# Reshaping a nanobody interface, mutation by mutation

The starting design was a nanobody (VHH) modelled against an Activator of Hsp90 ATPase homologue 1/2-like C-terminal domain-containing protein from the Terrabacteria group. All structures and binding effects described here were computed, and none was measured in an experiment.

Target sequence: MTINAPVQDVWTTMLNEATYREWTSVFGESSYEGDWNQGSEIRFLGHDGDGSVAGMIATVEENRPNELISLRYTGQVVNGEDDTTSEAAKAFMGSHEKYAFSEFQGATTVDVELDSEDEFVAMFDDAWPPALEKLKEIVETRN

Starting nanobody: DVQLQASGGGSVQAGGSLRLSCVASQNIDRFLFMGWYRQVPGSQRERVALITKTRIKYAGSVEGRFTISRDNAKNSIYLQMNNLKPEDSAVYYCRAFRWVDYWGQGTQVTVSS

Computed backbone of the complex, before any changes:
């Protein structure tokens, strides 16, 4: 995905909490708790069909500003509580997600990769293209 | 909580057909993927078919014989199984995922030669 904006603008818009909620809204209601600092724990949260808090837990393995975010998934959130031990949590545990950024002539290319089981990769391939189109729209229309 | 009820299993002779159904207790539009899996005692579960918002995938061993479909109005997915073989005999489970992983109870399919 190529966005007609400098990499610093793309990076900031992608990771900022308020704009994060905007561009990820194509997945449904989504937010995060934590921070993007290397080594930090971050939770990606939404709501299940009964209104309970649900989500995914990750560790920020690598943060190279304006270049790379690398996440390792370590569990899930079920009914507002962390789950790192169930078979469902273990199925996604150890998956890696990467956001790679490169700038050329004032435009930024964003590459997103998921190393996980085929089911999650297929879901990811459905969800990321429309989300990145929304990110592009936000960055390009708001200086 | 989501409940998944799989049904439609039974006994058939090789070359026969069966149609499995999986009914969800909630609207299936909420799920990011659903699928059918099967398990023979003593083995790990095997993915048979996967359906996402835009994609359908099959295991190589069933491609061309099995068809997964979705009916949002009935909160159901189906597995049409044609040209069944004895090696298709297993307990078939449906699965659904949104933030949490849900599994059905399973339905037995037995194919005799």
């Amino acid at each position: 995905m190529t966005i007609n904006a400098p990499v610093q603008d793309v990076w900031t818009t992608m990771l900022n909490e308020a704009t994060y909620r905007e561009w990820t809204s194509v997945f449904g209601e989504s937010s995060y708790e934590g921070d993007w600092n290397q080594g930090s724990e971050i939770r990606f949260l939404g709501h299940d069909g009964d209104g309970s808090v649900a989500g995914m837990i990750a560790t920020v393995e690598e943060n190279r500003p304006n270049e790379l975010i690398s996440l390792r998934y370590t569990g899930q959130v079920v009914n507002g509580e962390d789950d790192t031990t169930s078979e469902a949590a273990k199925a996604f545990m150890g998956s890696h997600e990467k956001y790679a950024f490169s700038e050329f002539q004032g435009a930024t290319t964003v590459d997103v990769e998921l190393d996980s089981e085929d089911e999650f990769v297929a879901m990811f391939d459905d969800a990321w293209p429309p989300a990145l189109e929304k990110l592009k729209e936000i960055v390009e229309t708001r200086n | 909580d989501v409940q998944l009820q799989a049904s439609g299993g039974g006994s058939v002779q090789a070359g026969g057909s069966l149609r499995l159904s999986c009914v969800a207790s909630q609207n299936i539009d909420r799920f990011l993927f659903m699928g059918w899996y099967r398990q023979v005692p003593g083995s790990q579960r095997e993915r048979v078919a996967l359906i996402t918002k835009t994609r359908i995938k099959y295991a190589g061993s069933v491609e061309g014989r099995f068809t997964i479909s979705r009916d949002n109005a009935k909160n159901s997915i189906y597995l049409q199984m044609n040209n069944l073989k004895p090696e298709d005999s297993a307990v078939y489970y449906c699965r659904a995922f949104r933030w949490v992983d849900y599994w059905g109870q399973g339905t037995q399919v037995t194919v005799s030669s």

Residues are numbered sequentially along each chain, without an antibody scheme. The nanobody's Phe33 and Phe97 lay against target Phe120 and Met123, on a helix whose acidic residues formed salt bridges with nanobody Arg47, Arg55 and Arg95. CDR3 also reached across the neighbouring target strands. This design was the first running best, and each mutant was made from the running best and compared with it.

## The CDR loops on the helix and strands

In CDR1, Leu32, which touched target Met123, was changed to Asn. Predicted affinity stayed about the same, and leucine was retained. Asparagine also reached Met123, suggesting that this contact did not need a hydrophobic side chain.

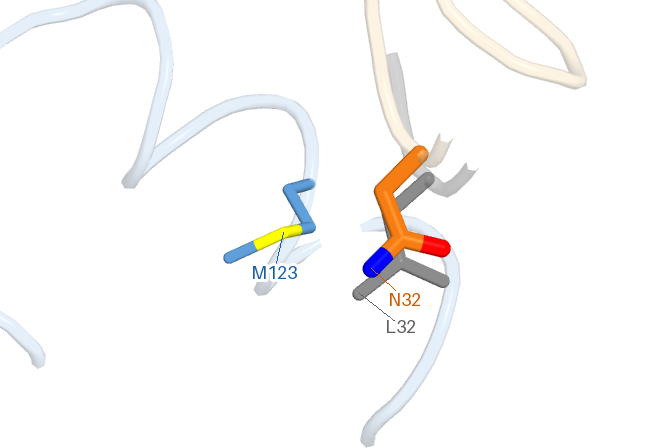
Leu32 to Asn beside target Met123, with the old side chain in gray, the new one in orange and the target in blue. Here and below, any dashes link polar atoms that lie close in one sampled model; only those that persist from model to model count as bonds in the text.

Val100 to Ala trimmed a CDR3 side chain that rested on target Val78. The mutant was predicted to bind better and became the running best. Alanine touched target Gln76 instead. Nanobody Asp1 gained contacts with target Ser52 and Asn79, and nanobody Gln26 with target Asp48, so the smaller residue may have let the binder settle differently against the strands.

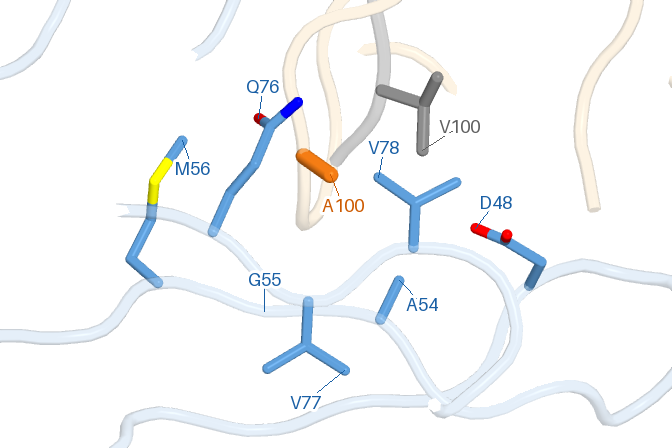
Val100 to Ala among target residues including Gln76, Val77 and Val78.

Arg55 to Lys altered a CDR2 residue that formed a salt bridge with target Asp126. The prediction hardly moved, and arginine stayed. Lysine only grazed the helix, but the backbone of nanobody Lys53 and Thr54 gained hydrogen bonds to Asp126, perhaps compensating.

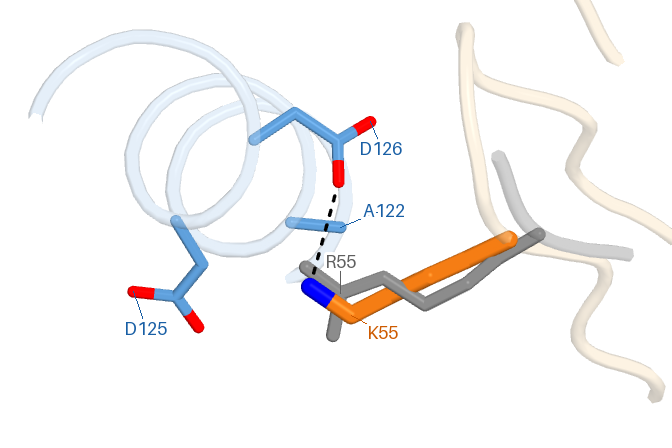
Arg55 to Lys near target Ala122, Asp125 and Asp126.

The next mutant combined Arg55 to Tyr, at that same salt bridge, with Asp101 to Val in CDR3. Asp101 touched target Ala88, and its backbone hydrogen-bonded to target Gln76. The pair came out ahead in the prediction, and both were carried forward. Tyrosine hydrogen-bonded to target Asp126, while valine kept the aspartate's contacts and added target Phe120. A nonpolar side chain plausibly suited those neighbours, although neither mutation was tested alone.

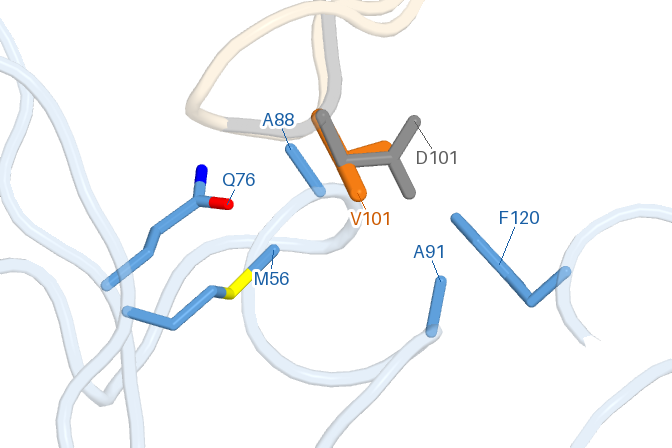
Asp101 to Val with target Gln76, Ala88 and Phe120.

Arg30 to Lys was paired with Phe97 to Glu. In CDR1, Arg30 touched target Gly49 and hydrogen-bonded to the backbone of target His47; in CDR3, Phe97 nestled against target Met56, Phe120 and Met123. Predicted affinity decreased sharply, and both mutations were dropped. The mutant could not be placed on the target with confidence. Putting a charge in a hydrophobic patch was the likelier cause, though the two effects could not be separated.

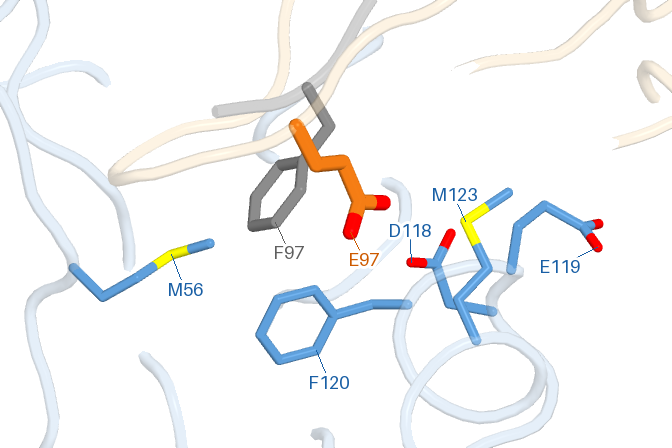
Phe97 to Glu with target Met56, Phe120 and Met123.

## CDR2 along the acidic helix

Leu50, which lay against target Glu119, was changed to Phe. The modelled interface improved, making this the running best. The ring spanned target Asp118, Glu119 and Ala122, and its broader cover of the helix probably explained the gain.

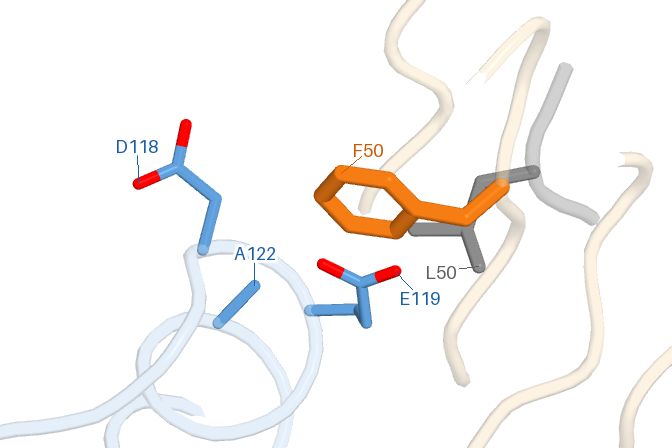
Leu50 to Phe beside target Asp118, Glu119 and Ala122.

Tyr55 to Ser removed a ring that now leaned on target Asp126. This mutant came out level, so tyrosine remained. Serine made no lasting target contact, which implied that the ring contributed little.

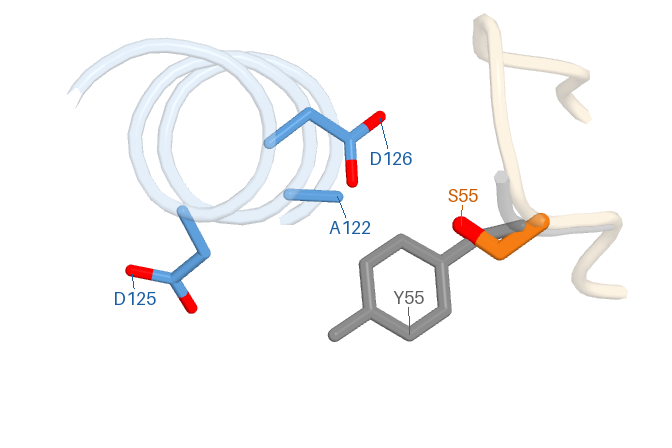
Tyr55 to Ser near target Ala122, Asp125 and Asp126.

## Around target His47

Trp99 to Gln replaced a CDR3 residue that touched target Glu29, Ser30, Gly46, His47 and Ala54 and hydrogen-bonded to the His47 backbone. Expected affinity was essentially unchanged, and tryptophan was kept. Glutamine still touched Gly46 and Ala54 and bonded to the Glu29 backbone, while nanobody Arg98 took up a bond to the His47 backbone. Rearranged polar contacts apparently made up for the large ring.

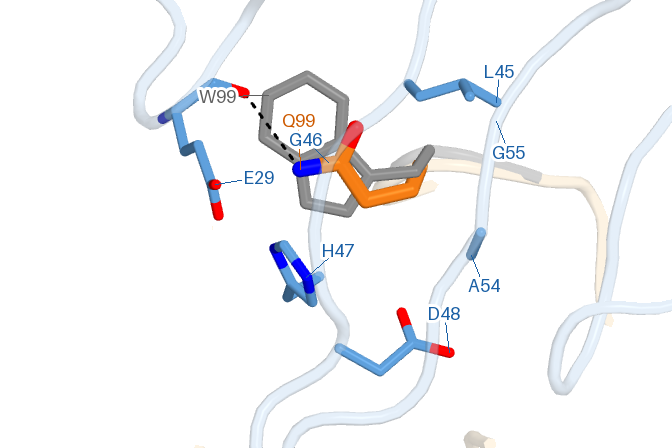
Trp99 to Gln among target Glu29, Gly46, His47 and Ala54.

Arg30, still in contact with target His47 and Gly49, was changed to Asp. Predicted affinity increased, and the mutation joined the running best. Aspartate had no stable partner on the target, so the contacts did not explain the gain.

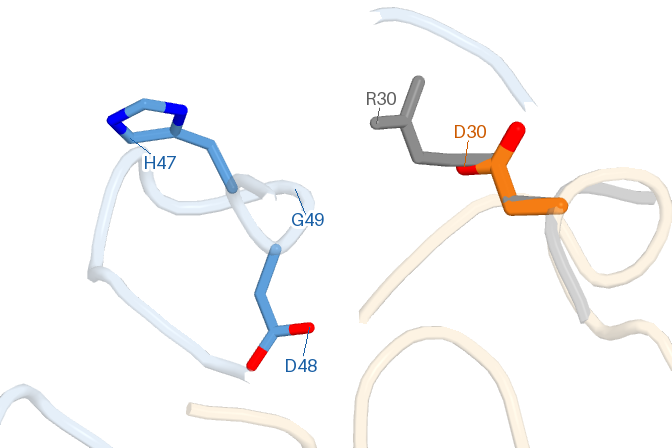
Arg30 to Asp near target His47, Asp48 and Gly49.

## The helix face and its margins

Phe50 to Leu reversed the earlier mutation, removing the ring from target Asp118, Glu119 and Ala122. The mutant was predicted to bind worse, and phenylalanine stayed. Leucine reached only Glu119, and nanobody Phe33 lost touch with target Met123, supporting the idea that the ring helped seat the binder on the helix.

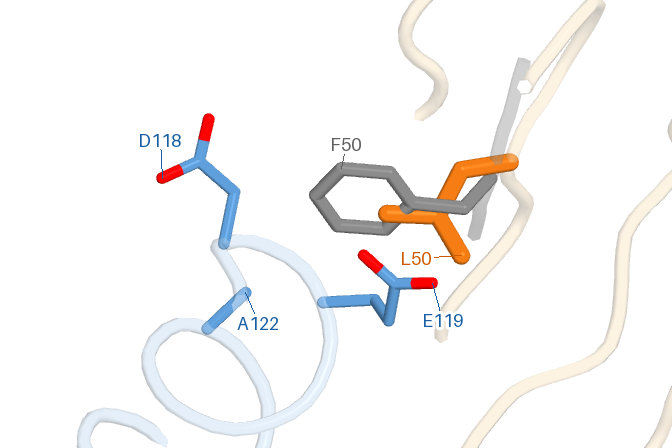
Phe50 to Leu beside target Asp118, Glu119 and Ala122.

Asp30, with no regular target contact, was changed to Ser. The prediction was much the same, and aspartate was retained. Serine found no partner either, so the earlier gain probably came from losing arginine more than from adding a negative charge.

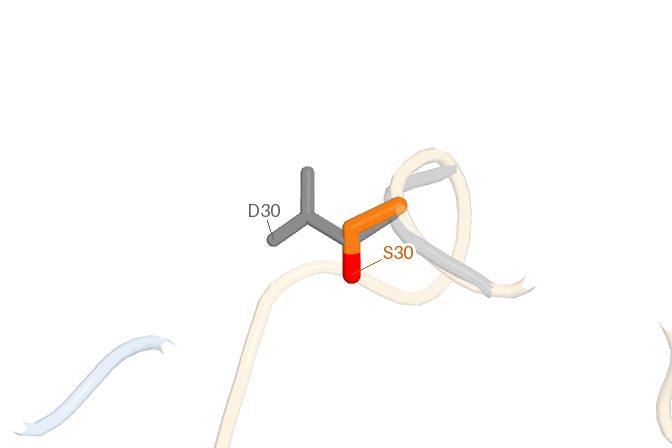
Asp30 to Ser, with no target residue close enough to draw.

Phe50 to Glu came together with Val101 to Ile. Phe50 covered target Asp118, Glu119 and Ala122, while Val101 contacted target Gln76, Ala88 and Phe120. The modelled interface deteriorated greatly, and neither mutation was kept. Isoleucine preserved valine's contacts and added target Phe92, but glutamate scarcely reached target Glu119, which also lost its hydrogen bond from nanobody Tyr37. Repulsion from the acidic helix was a plausible cause, though isoleucine could have contributed.

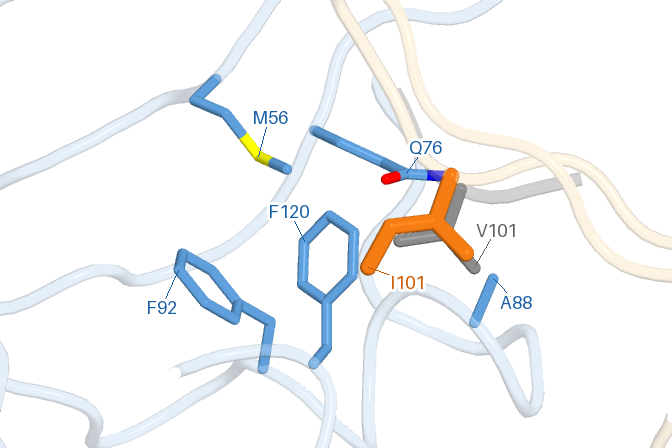
Val101 to Ile among target Gln76, Ala88, Phe92 and Phe120.

Leu32 to Asn was tried again, with leucine still against target Met123 in the current running best. Predicted affinity held steady, and leucine remained. Asparagine again kept the contact, reinforcing the impression of a tolerant position.

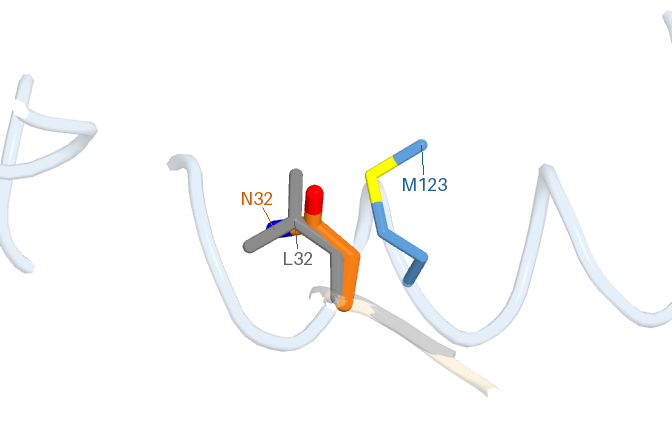
Leu32 to Asn next to target Met123.

Tyr55, by now resting on target Ala122, was changed to His. The mutant was predicted to bind about equally well and was set aside. Histidine touched Ala122 and hydrogen-bonded to target Asp126, a bond that perhaps added little because other CDR2 residues already engaged that aspartate.

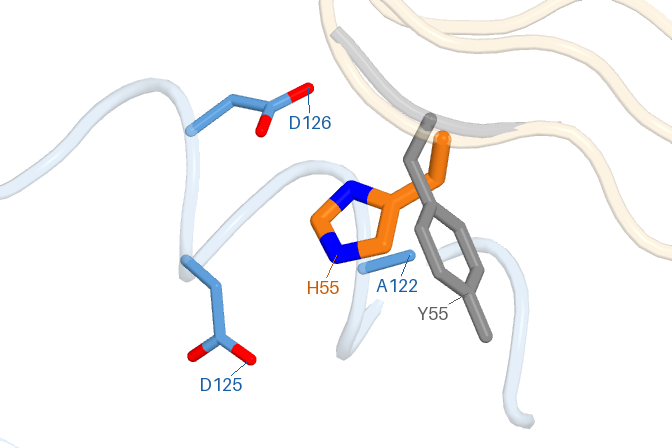
Tyr55 to His near target Ala122, Asp125 and Asp126.

Thr52 to Trp enlarged a CDR2 residue that touched target Ala122 and hydrogen-bonded to target Asp126. It came out far behind in the prediction and was discarded. The nanobody shifted, with tryptophan lying against target Phe27 and Ala127 and threonine's hydrogen bond gone. The bulky ring probably could not fit where threonine had sat.

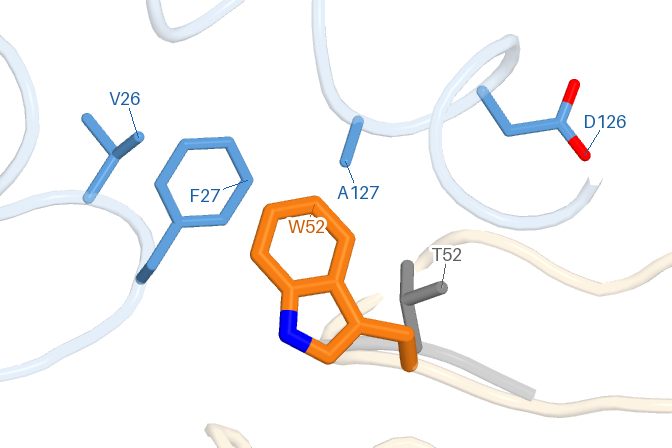
Thr52 to Trp near target Phe27, Asp126 and Ala127, with the old binder laid onto the new pose.

## Around target Met123

Phe97, seated against target Met56, Phe120 and Met123, was changed to Thr. This was expected to reduce affinity severely, so phenylalanine was kept. Threonine reached only Met123, and nanobody Phe33 lost contact with target Phe120. A small polar residue apparently could not fill this hydrophobic patch.

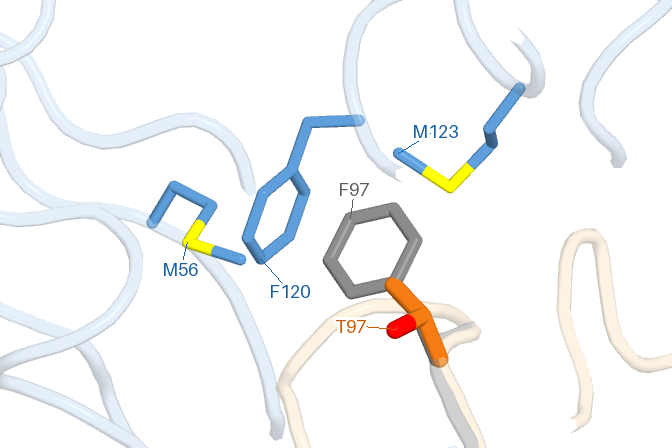
Phe97 to Thr with target Met56, Phe120 and Met123.

Leu32 to Tyr put a ring where leucine touched target Met123. The modelled interface was about as good as before, and the running best stood. Tyrosine maintained that contact, as asparagine had, suggesting that side-chain identity mattered little here.

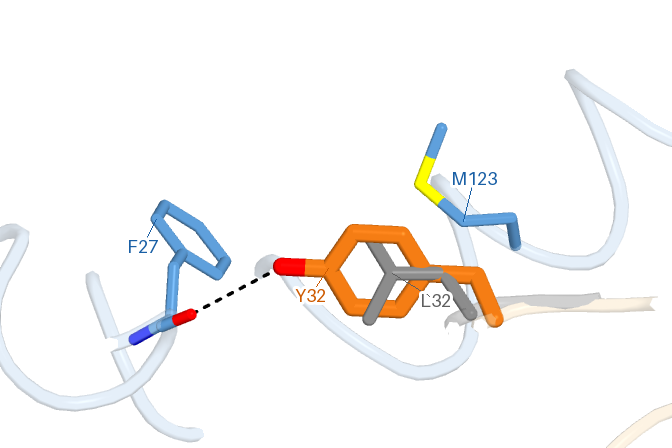
Leu32 to Tyr near target Phe27 and Met123.

## The interface as a whole

The overall best design carried Arg30 to Asp, Leu50 to Phe, Arg55 to Tyr, Val100 to Ala and Asp101 to Val. It was predicted to bind far better than the starting nanobody, with moderate confidence in the modelled interface.

Final nanobody: DVQLQASGGGSVQAGGSLRLSCVASQNIDDFLFMGWYRQVPGSQRERVAFITKTYIKYAGSVEGRFTISRDNAKNSIYLQMNNLKPEDSAVYYCRAFRWAVYWGQGTQVTVSS

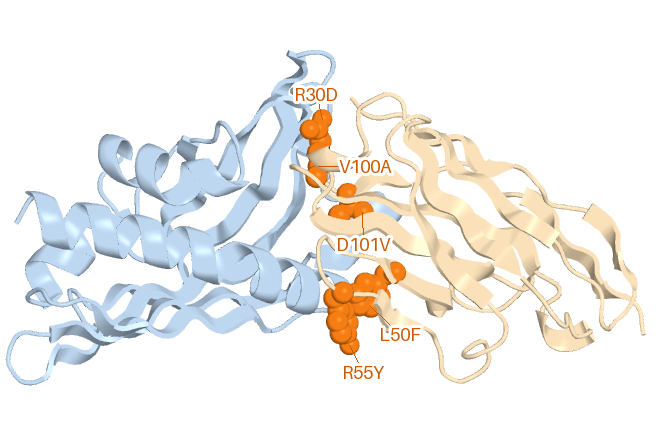
The final complex, with the target in pale blue, the nanobody in pale orange and the mutated side chains as orange spheres.

The predictions favored a binder anchored on the target helix by aromatic side chains: Phe97 against target Met56, Phe120 and Met123, and Phe50 across target Asp118, Glu119 and Ala122. At binder position 52 they favored a small hydrogen-bonding residue facing target Asp126. Nanobody Tyr37, Arg47 and Arg95 supplied polar and positive partners for target Glu119, though these were never mutated.

In CDR3, the predictions preferred alanine to valine at position 100. Nonpolar Val101 suited its surroundings, but its benefit was seen only alongside Tyr55. Binder position 30 did better with a short polar residue than with arginine, while positions 32, 55 and 99 tolerated the single substitutions tried. The changes to avoid were smaller side chains at 50 or 97, bulk at 52 and, judging only from paired mutations, negative charge at 50 or 97.